# Fitting a minibinder to a peptidase inhibitor family I36 protein

This site poses a mixed chemical problem. Much of it is loop, with an arginine-rich stretch as well as methionine, proline and tyrosine side chains, so a binder has to accommodate both charged and nonpolar surface. The target belongs to peptidase inhibitor family I36, and the binder has 86 residues.

Target sequence: MKTSTTARRGRLRTAFVAALMGASALAGAGTAHAEGNPTAYISSDEDTIMSSQKCAGSSDEFRFRLYYSPNYSGAWVNIGHDIYDMLALKMPYTPATPLRFCPNTGSGSGQAAGNNAASAYNWYDGYSANVYYSAGYKGAYDYVGSRSGVSTLVNTRNDNRSIRFSVSW

Starting binder: MVLFEVRFAANEDKLDEVKEKIEEKLEKFKAEDLEIEYEEGGNIYIEFEYDVDNSGYTIEEVVSEVFNVANDYMLAFAAYDVEIEE

Folding the sequences together gives this model.
């Protein structure tokens, strides 16, 4: 979560640069941490998809990438928190909203990512992920270990609905 | 009054169509100060106010029309904010 869940951004006239990561005004934490904590509790899907990290080519905090095509190819999106249902993200005042592959990232750009991913790469050092067939972390799954990828999500390809992270040893 | 702003990642060539559709959909809400523009860095930005107390429409109803347009054009949600003012 950014330092304040209720912080109001100014109107567009001032572009807000997410580059205040080191100055996140966080008590205790220095700027030494390079990767985010995808197991941190979130109360809504806001932090999952509102971060500037989601479509960054090189993300320091969202270090799990879901791809449209096998072999880490096609459109992609970076993910940095558990997602209960990739087809129905829940945020205040909004309708259920699908997670989408980022624009201009290859074949499949802009399409809903849920039930539509074929490979994944995880460059978290301290966390692994399961990509699940069903919403709510249920059903068959593909395990994606830290600093590794799955070139074909054989258990969930084109039927993947949720993602859950765990601390990896 | 409710002030709503939202950003969708998109190619700039979608701006004109999205703008026209948003203007059409928001007319019934009597939205005020509507701004729609393409930001350096790749987002379509949409901002407006509407009178929640006198319009007869809930915040969810108004926001849903914007998101429906975004879904029709496959825009990738990036950020939003809702401010309720007295």
């Amino acid at each position: 979560m950014k330092t304040s869940t209720t912080a109001r951004r100014g109107r567009l006239r001032t572009a807000f640069v997410a580059a205040l990561m080191g100055a996140s005004a966080l008590a205790g934490a220095g700027t030494a941490h390079a990767e985010g904590n995808p197991t941190a509790y979130i109360s809504s899907d806001e932090d999952t998809i509102m971060s500037s990290q989601k479509c960054a080519g090189s993300s320091d905090e969202f270090r799990f990438r879901l791809y449209y095509s096998p072999n880490y190819s096609g459109a992609w999106v970076n993910i940095g928190h558990d997602i209960y249902d990739m087809l129905a993200l829940k945020m205040p005042y909004t309708p259920a909203t699908p997670l989408r592959f980022c624009p201009n990232t290859g074949s499949g750009s802009g399409q809903a990512a849920g039930n539509n991913a074929a490979s994944a790469y995880n460059w978290y050092d301290g966390y692994s992920a399961n990509v699940y067939y069903s919403a709510g972390y249920k059903g068959a799954y593909d395990y994606v270990g830290s600093r590794s990828g799955v070139s074909t999500l054989v258990n969930t390809r084109n039927d993947n609905r949720s993602i859950r992270f765990s601390v990896s040893w | 009054m409710v002030l709503f702003e939202v950003r969708f990642a998109a190619n700039e060539d979608k701006l004109d169509e999205v703008k026209e559709k948003i203007e059409e959909k928001l007319e019934k809400f009597k939205a005020e100060d509507l701004e729609i523009e393409y930001e350096e860095g790749g987002n379509i930005y949409i901002e407006f106010e509407y009178d929640v107390d006198n319009s007869g429409y809930t915040i969810e109803e108004v926001v849903s029309e914007v998101f429906n347009v975004a879904n029709d054009y496959m825009l990738a949600f990036a950020a939003y904010d809702v401010e309720i003012e007295e």

Nothing is measured in a lab: every structure and outcome here comes from a prediction model. Each trial modifies the best design so far, called the reference, and is compared with it. Residues belong to the binder unless marked as the target's.

## Trial 1: p.Leu75Phe

With phenylalanine at 75, the design is predicted to bind more weakly. Leu75 sits in a loop and only grazes target Arg100, yet the variant cannot be placed reliably on the target. The ring may fit this loop poorly.

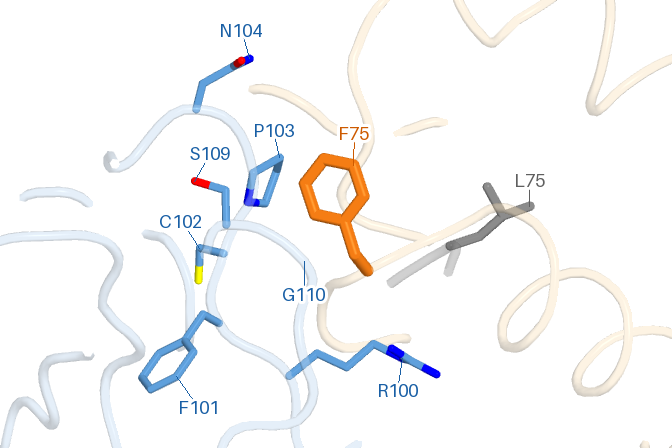
The p.Leu75Phe change near target Arg100 and Pro103, with the old side chain gray, the new one orange and target residues blue. In every panel, a dashed line is a polar contact in that particular model; the text counts only contacts that most of the models share.

## Trial 2: p.Glu5Ser, p.Glu35Leu, p.Glu39Asp, p.Tyr80Phe

This combination underperforms in silico, and its binding position is uncertain. The three glutamates have little target contact to lose. Tyr80, on strand 4, hydrogen-bonds to target Glu46 and the backbone of target Pro92. Phenylalanine lacks its hydroxyl, a plausible cost that this trial does not isolate.

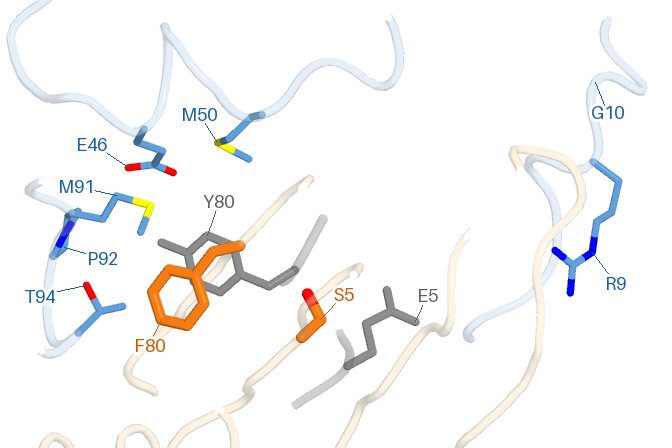
The p.Tyr80Phe and p.Glu5Ser changes, with target Arg9, Glu46, Met91 and Pro92.

## Trial 3: p.Arg7Leu, p.Glu49Asp, p.Glu60Tyr, p.Met74Glu

The variant is predicted to bind more tightly and becomes the reference. On strand 1, Leu7 rests against target Leu12 and Arg13, where arginine had no steady partner. On helix 2, position 60 trades target Tyr93 for target Thr94 and Pro95. Glu74 keeps target Gly110 and adds target Gln111, while Asp49 loses the salt bridge to target Arg11.

The binder also shifts, pairing Glu39 with target Arg13 and Glu83 with target Arg11. Removing a positive charge near these arginines may help, but no single change can take the credit.

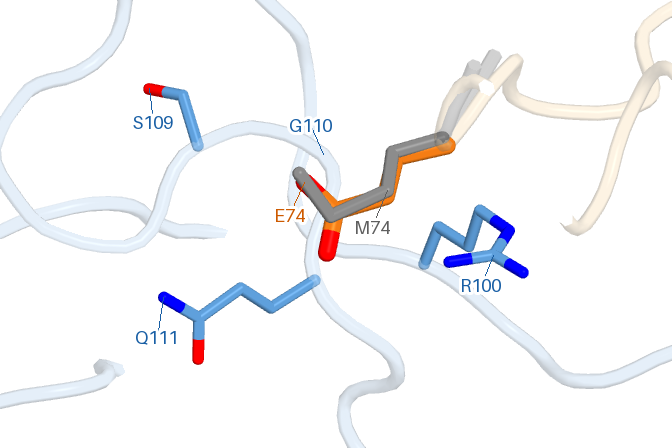
The p.Met74Glu change beside target Arg100, Gly110 and Gln111.

## Trial 4: p.Leu3Tyr, p.Asn11Asp, p.Glu37Asp, p.Tyr80Ile

Together these underperform in silico. Both aspartates keep their predecessors' partners, target Asn104 and Arg13, and position 3 moves from target Arg8 to target Arg9 and Gly10. Ile80 still touches target Met91 and Thr94 but loses both packing and a hydrogen bond with target Pro92, making it a likely contributor.

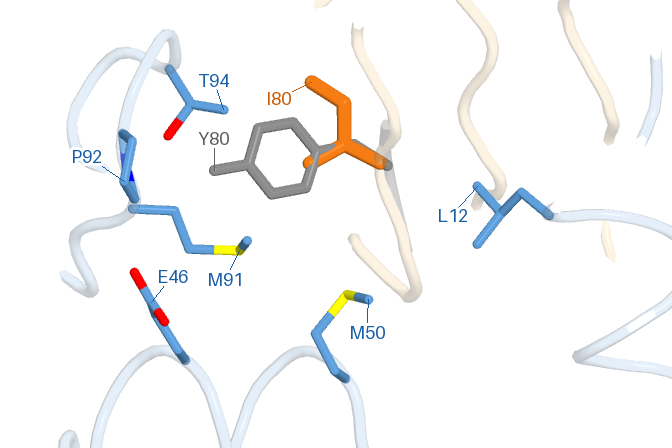
The p.Tyr80Ile change among target Met50, Met91, Pro92 and Thr94.

## Trial 5: p.Tyr60Phe

Phenylalanine at 60 gives a design predicted to bind far more weakly. Tyr60 lies against target Thr94 and Pro95, and without its hydroxyl no dependable complex emerges. That group seems important, although the packing contacts do not show why.

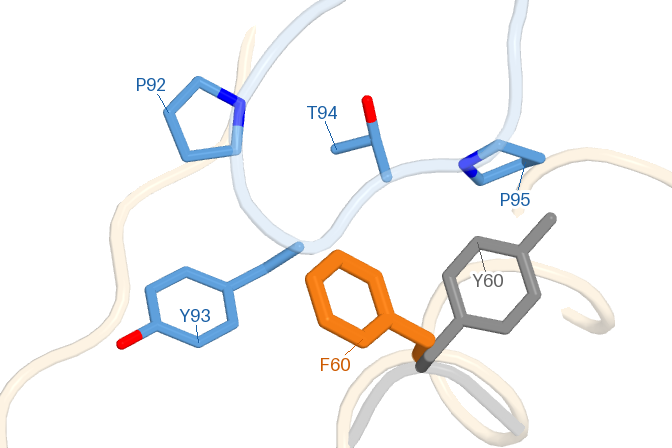
The p.Tyr60Phe variant overlaid on the reference pose, near target Thr94 and Pro95.

## Trial 6: p.Leu3Val, p.Val6Leu, p.Leu15Phe, p.Tyr60Lys

In silico, this set underperforms by a wide margin, leaving the docking unresolved. Val6 and Leu15 contribute little contact, whereas Leu3 touches target Arg8. Lysine may be a poor substitute for the ring against target Pro95, though the other changes could also disturb the fold.

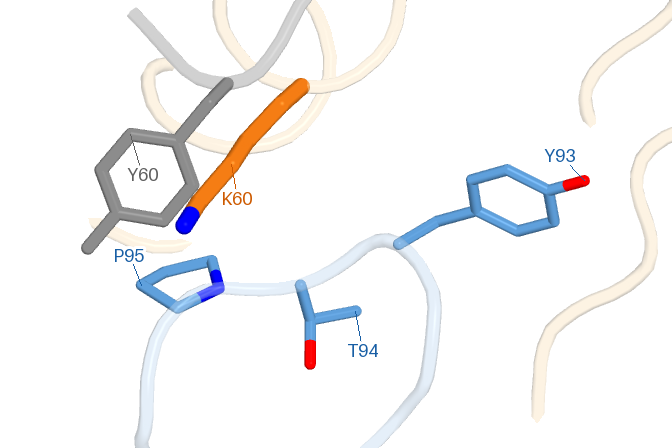
The p.Tyr60Lys change beside target Tyr93, Thr94 and Pro95.

## Trial 7: p.Ala78Glu

Much weaker binding is predicted with glutamate at 78. The strand 4 alanine lightly contacts target Phe16, Ile49, Met50 and Lys54, and the variant has no reliable placement. These mostly nonpolar neighbors probably cannot compensate a carboxylate for the water it sheds.

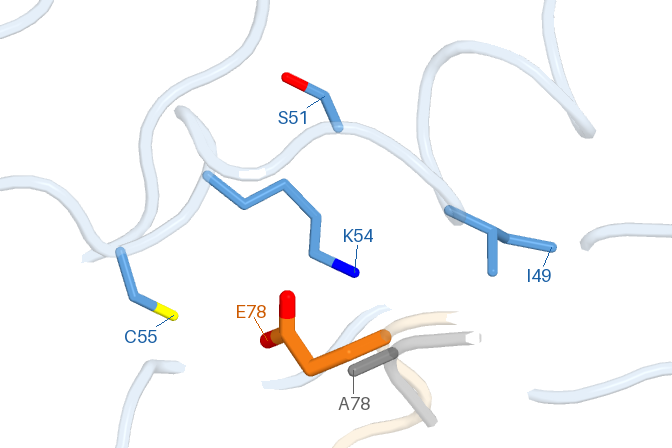
The p.Ala78Glu change near target Ile49, Ser51, Lys54 and Cys55.

## Trial 8: p.Ala10Thr, p.Glu37Tyr, p.Tyr80Phe, p.Glu85Met

This design is predicted to bind far more weakly, and its new contacts cannot be assigned. It removes the charge that Glu37 pairs with target Arg13, along with the hydroxyl of Tyr80, a hydrogen-bond partner of target Pro92. Either loss could matter, as could the two loop changes.

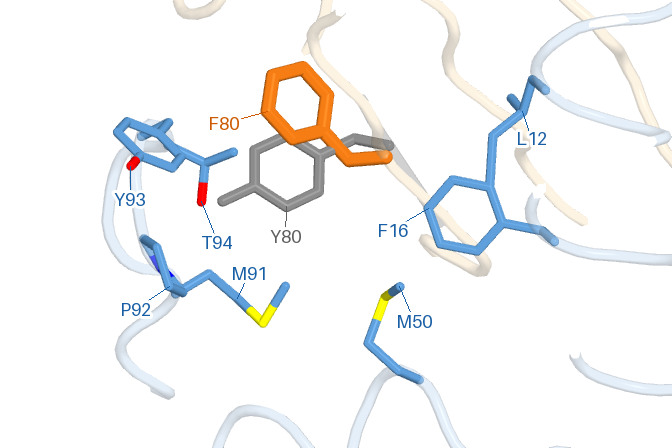
The p.Tyr80Phe change among target Met50, Met91, Pro92 and Thr94.

## Trial 9: p.Leu3Tyr

On its own, tyrosine at 3 outperforms the reference in silico and is carried forward. Where leucine touched target Arg8, this strand 1 ring lies against target Arg9, and the residue hydrogen-bonds to the backbone of target Gly10. Aromatic faces suit arginine, which may explain the gain, and Glu47 also acquires a salt bridge to target Arg9. Trial 4's loss therefore probably comes from its other changes.

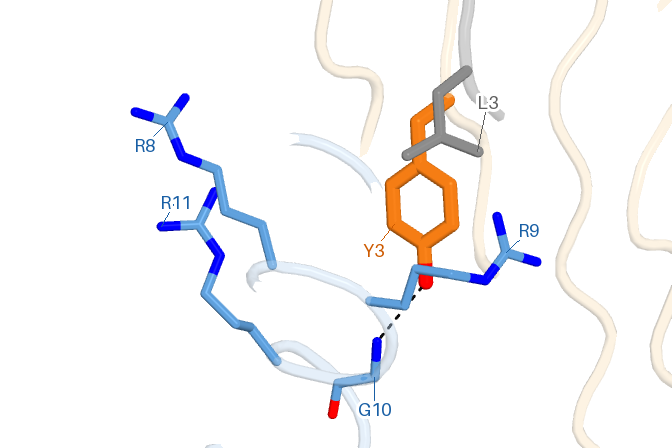
The p.Leu3Tyr change alongside target Arg8, Arg9 and Gly10.

## Trial 10: p.Tyr3Arg, p.Glu39Ser, p.Glu47Ile, p.Tyr80Arg

These four underperform heavily in silico, with no convincing bound arrangement. They remove two interface tyrosines and the acids paired with target Arg13 and Arg9. Adding two arginines as well probably makes the binder a poor electrostatic match for that basic stretch.

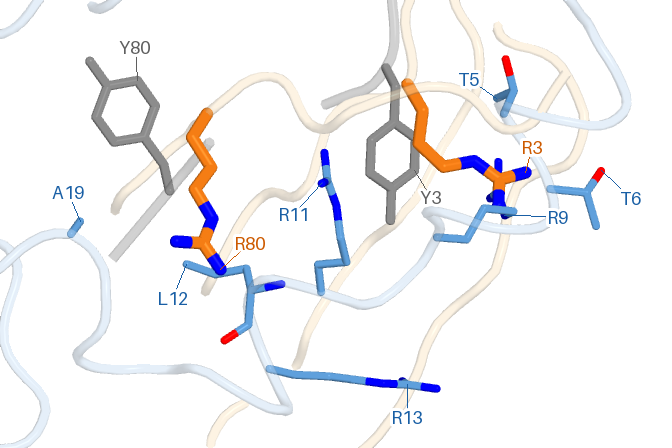
The variant with p.Tyr80Arg and p.Tyr3Arg overlaid on the reference pose, with target Arg9, Arg11 and Arg13.

## Trial 11: p.Tyr80Ile

With only this change, the design is predicted to bind far more weakly. Tyr80 nestles against target Met50, Met91 and Thr94 while hydrogen-bonding to target Glu46 and Pro92. The variant's placement is uncertain, but isoleucine presumably lacks the reach and polar tip to do both jobs.

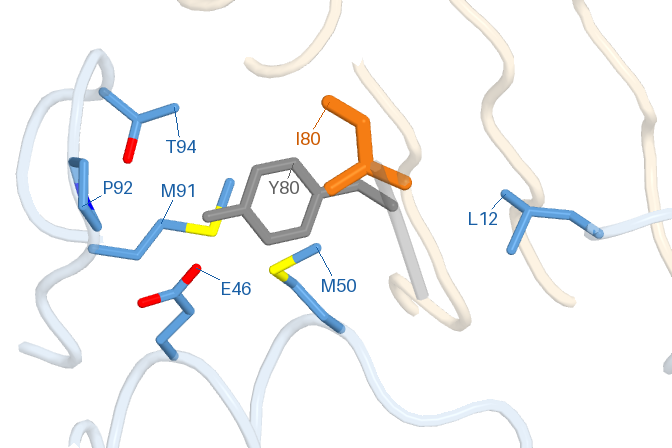
The p.Tyr80Ile change with target Glu46, Met50, Met91 and Pro92.

## Trial 12: p.Tyr60Glu

Restoring the original glutamate underperforms in silico. Position 60 leaves target Thr94 and Pro95 and returns to target Tyr93. This suggests that Tyr60 contributes to trial 3's gain, perhaps because its ring packs well against proline.

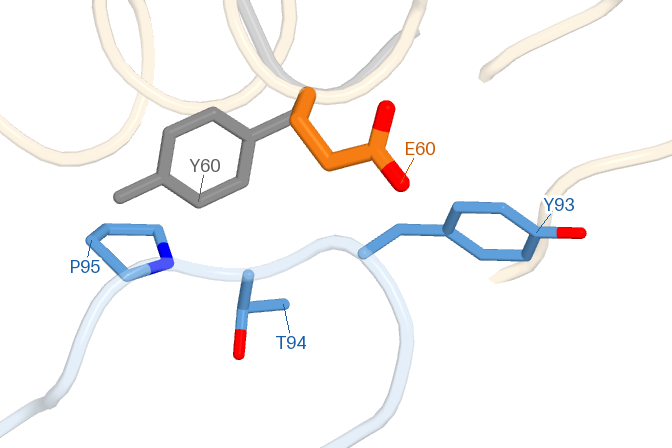
The p.Tyr60Glu change near target Tyr93, Thr94 and Pro95.

## Trial 13: p.Tyr45Phe, p.Tyr60Glu, p.Glu61Asp, p.Ser64Gln

Here the prediction is for much weaker binding. Glu60 again moves to target Tyr93, while Phe45 retains target Arg13, Gln64 retains target Pro95, and position 61 still has no steady partner. The contacts do not clearly explain why the loss exceeds trial 12's.

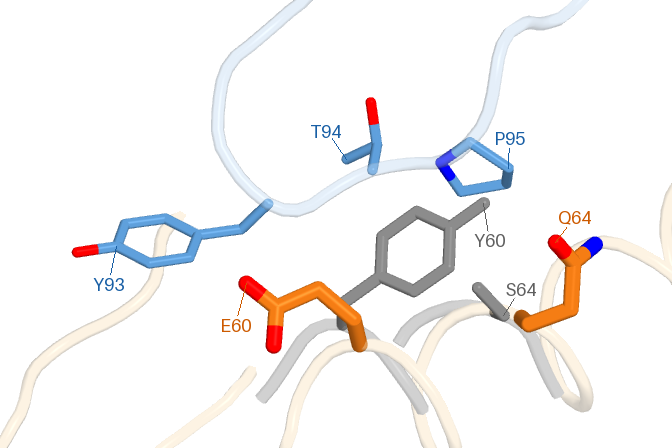
The p.Tyr60Glu and p.Ser64Gln changes beside target Tyr93, Thr94 and Pro95.

## Trial 14: p.Glu47Thr

Threonine at 47 underperforms sharply in silico. The strand 3 glutamate forms a salt bridge with target Arg9, whereas its replacement makes no lasting contact. A short, neutral side chain probably cannot hold the arginine.

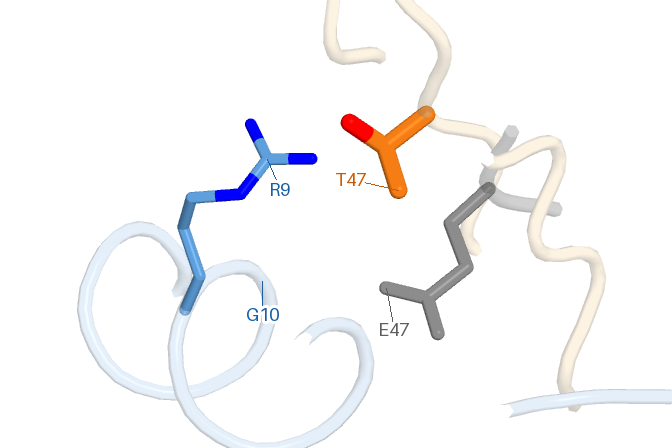
The p.Glu47Thr change near target Arg9 and Gly10.

## Trial 15: p.Leu75Ile

The isoleucine variant is predicted to bind far more weakly and finds no trustworthy position on the target. Leu75's slight contact with target Arg100 does not explain this. Since phenylalanine also loses here, the loop may depend on leucine's particular shape.

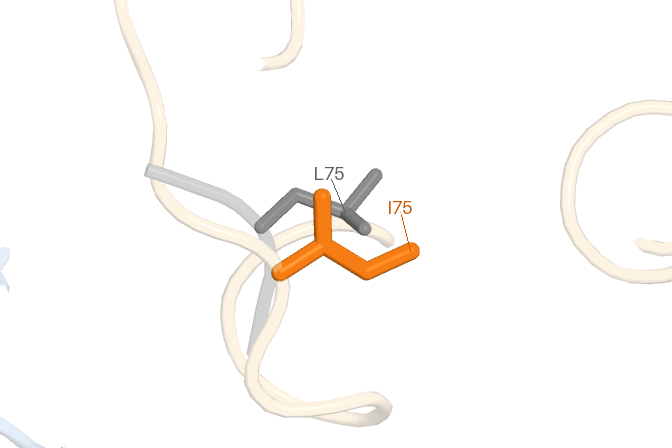
The p.Leu75Ile variant overlaid on the reference pose, with no target residue close enough to draw.

## Trial 16: p.Ala10Gln

Glutamine at 10 falls far below the reference in silico. The loop alanine only brushes target Pro103, and the variant's contacts are unresolved. Crowding is possible, but the cause remains unclear.

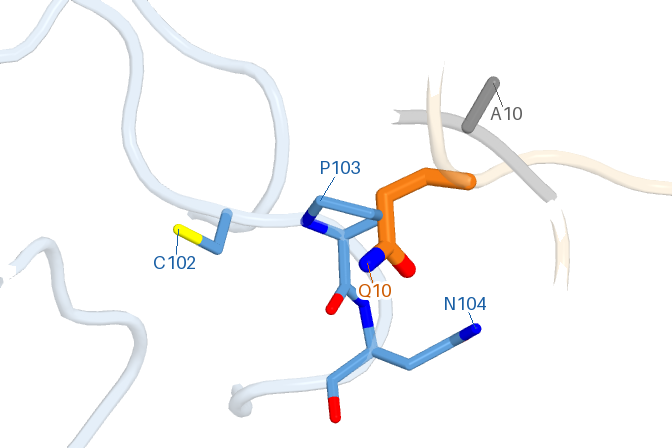
The p.Ala10Gln variant overlaid on the reference pose, near target Cys102, Pro103 and Asn104.

## Trial 17: p.Ala78Leu

Tighter binding is predicted with leucine at 78, and the change is kept. The backbone hydrogen bond with target Ser51 survives, another forms to target Lys54, and packing moves from target Phe16 to target Ser52, Lys54 and Cys55. Given the glutamate result, this spot seems to accept extra bulk if it is nonpolar. Elsewhere, Glu47 switches its salt bridge from target Arg9 to target Arg13.

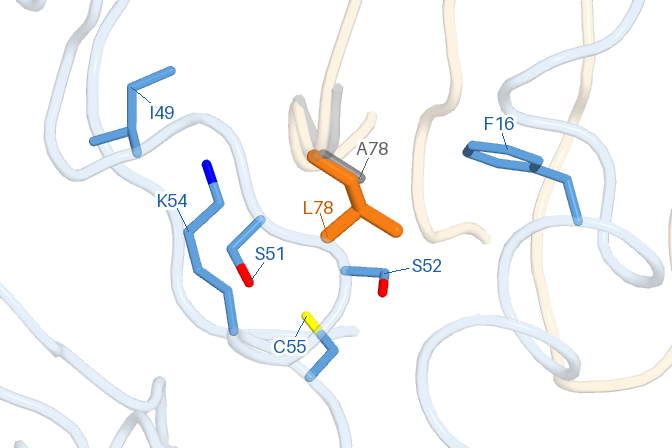
The p.Ala78Leu change among target Ser51, Ser52, Lys54 and Cys55.

## Trial 18: p.Tyr3Phe

Predicted binding is essentially unchanged with phenylalanine at 3, so the reference keeps tyrosine. Phe3 still lies against target Arg9 but loses the hydrogen bond to target Gly10, suggesting that the ring matters more than the hydroxyl.

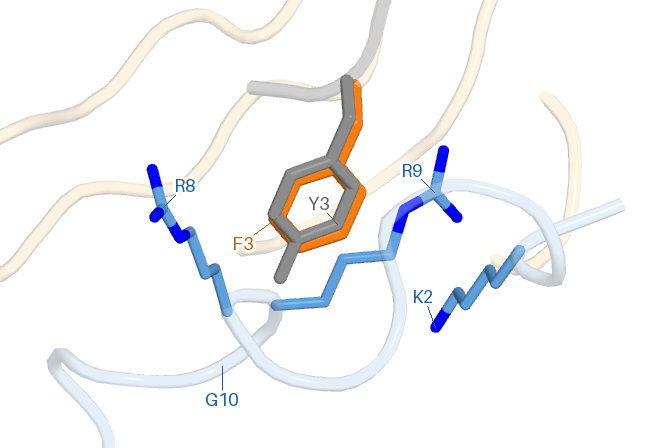
The p.Tyr3Phe change beside target Arg8, Arg9 and Gly10.

## What this target wants from a binder

The best design, from trial 17, far outperforms the start in silico and has a confidently predicted interface. It carries p.Leu3Tyr, p.Arg7Leu, p.Glu49Asp, p.Glu60Tyr, p.Met74Glu and p.Ala78Leu.

Final binder: MVYFEVLFAANEDKLDEVKEKIEEKLEKFKAEDLEIEYEEGGNIYIEFDYDVDNSGYTIYEVVSEVFNVANDYELAFLAYDVEIEE

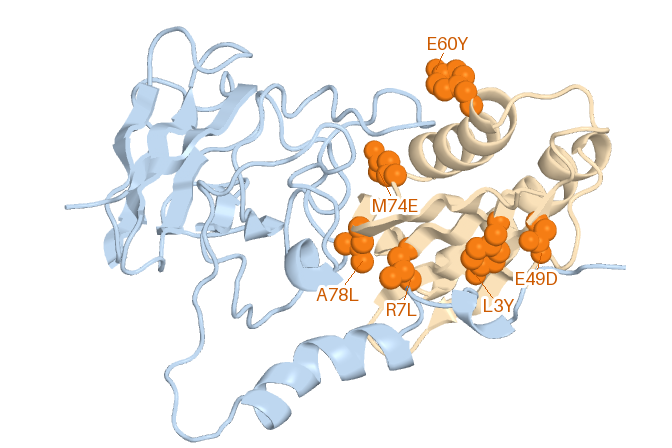
The final complex, with the target pale blue, the binder pale orange and side chains that differ from the start as orange spheres.

Along the target's basic stretch, the predictions favor an aromatic ring at 3 and glutamate at 47. In the final model, Glu35, Glu37, Asp49 and Glu83 also pair with target arginines, and Leu7 covers target Leu12, though none of these is tested alone.

Against target Met91 through Pro95, they favor tyrosine at both 60 and 80, with Phe67 and Phe77 adding packing. Leucine is preferred at 78, where nonpolar contact accompanies backbone hydrogen bonds.

The predictions argue against a negative charge at 78, against making the binder more positive opposite the arginines, and against replacing Leu75 or enlarging Ala10. Even conservative swaps need care: losing a hydroxyl is tolerated at 3 but carries a large predicted cost at 60.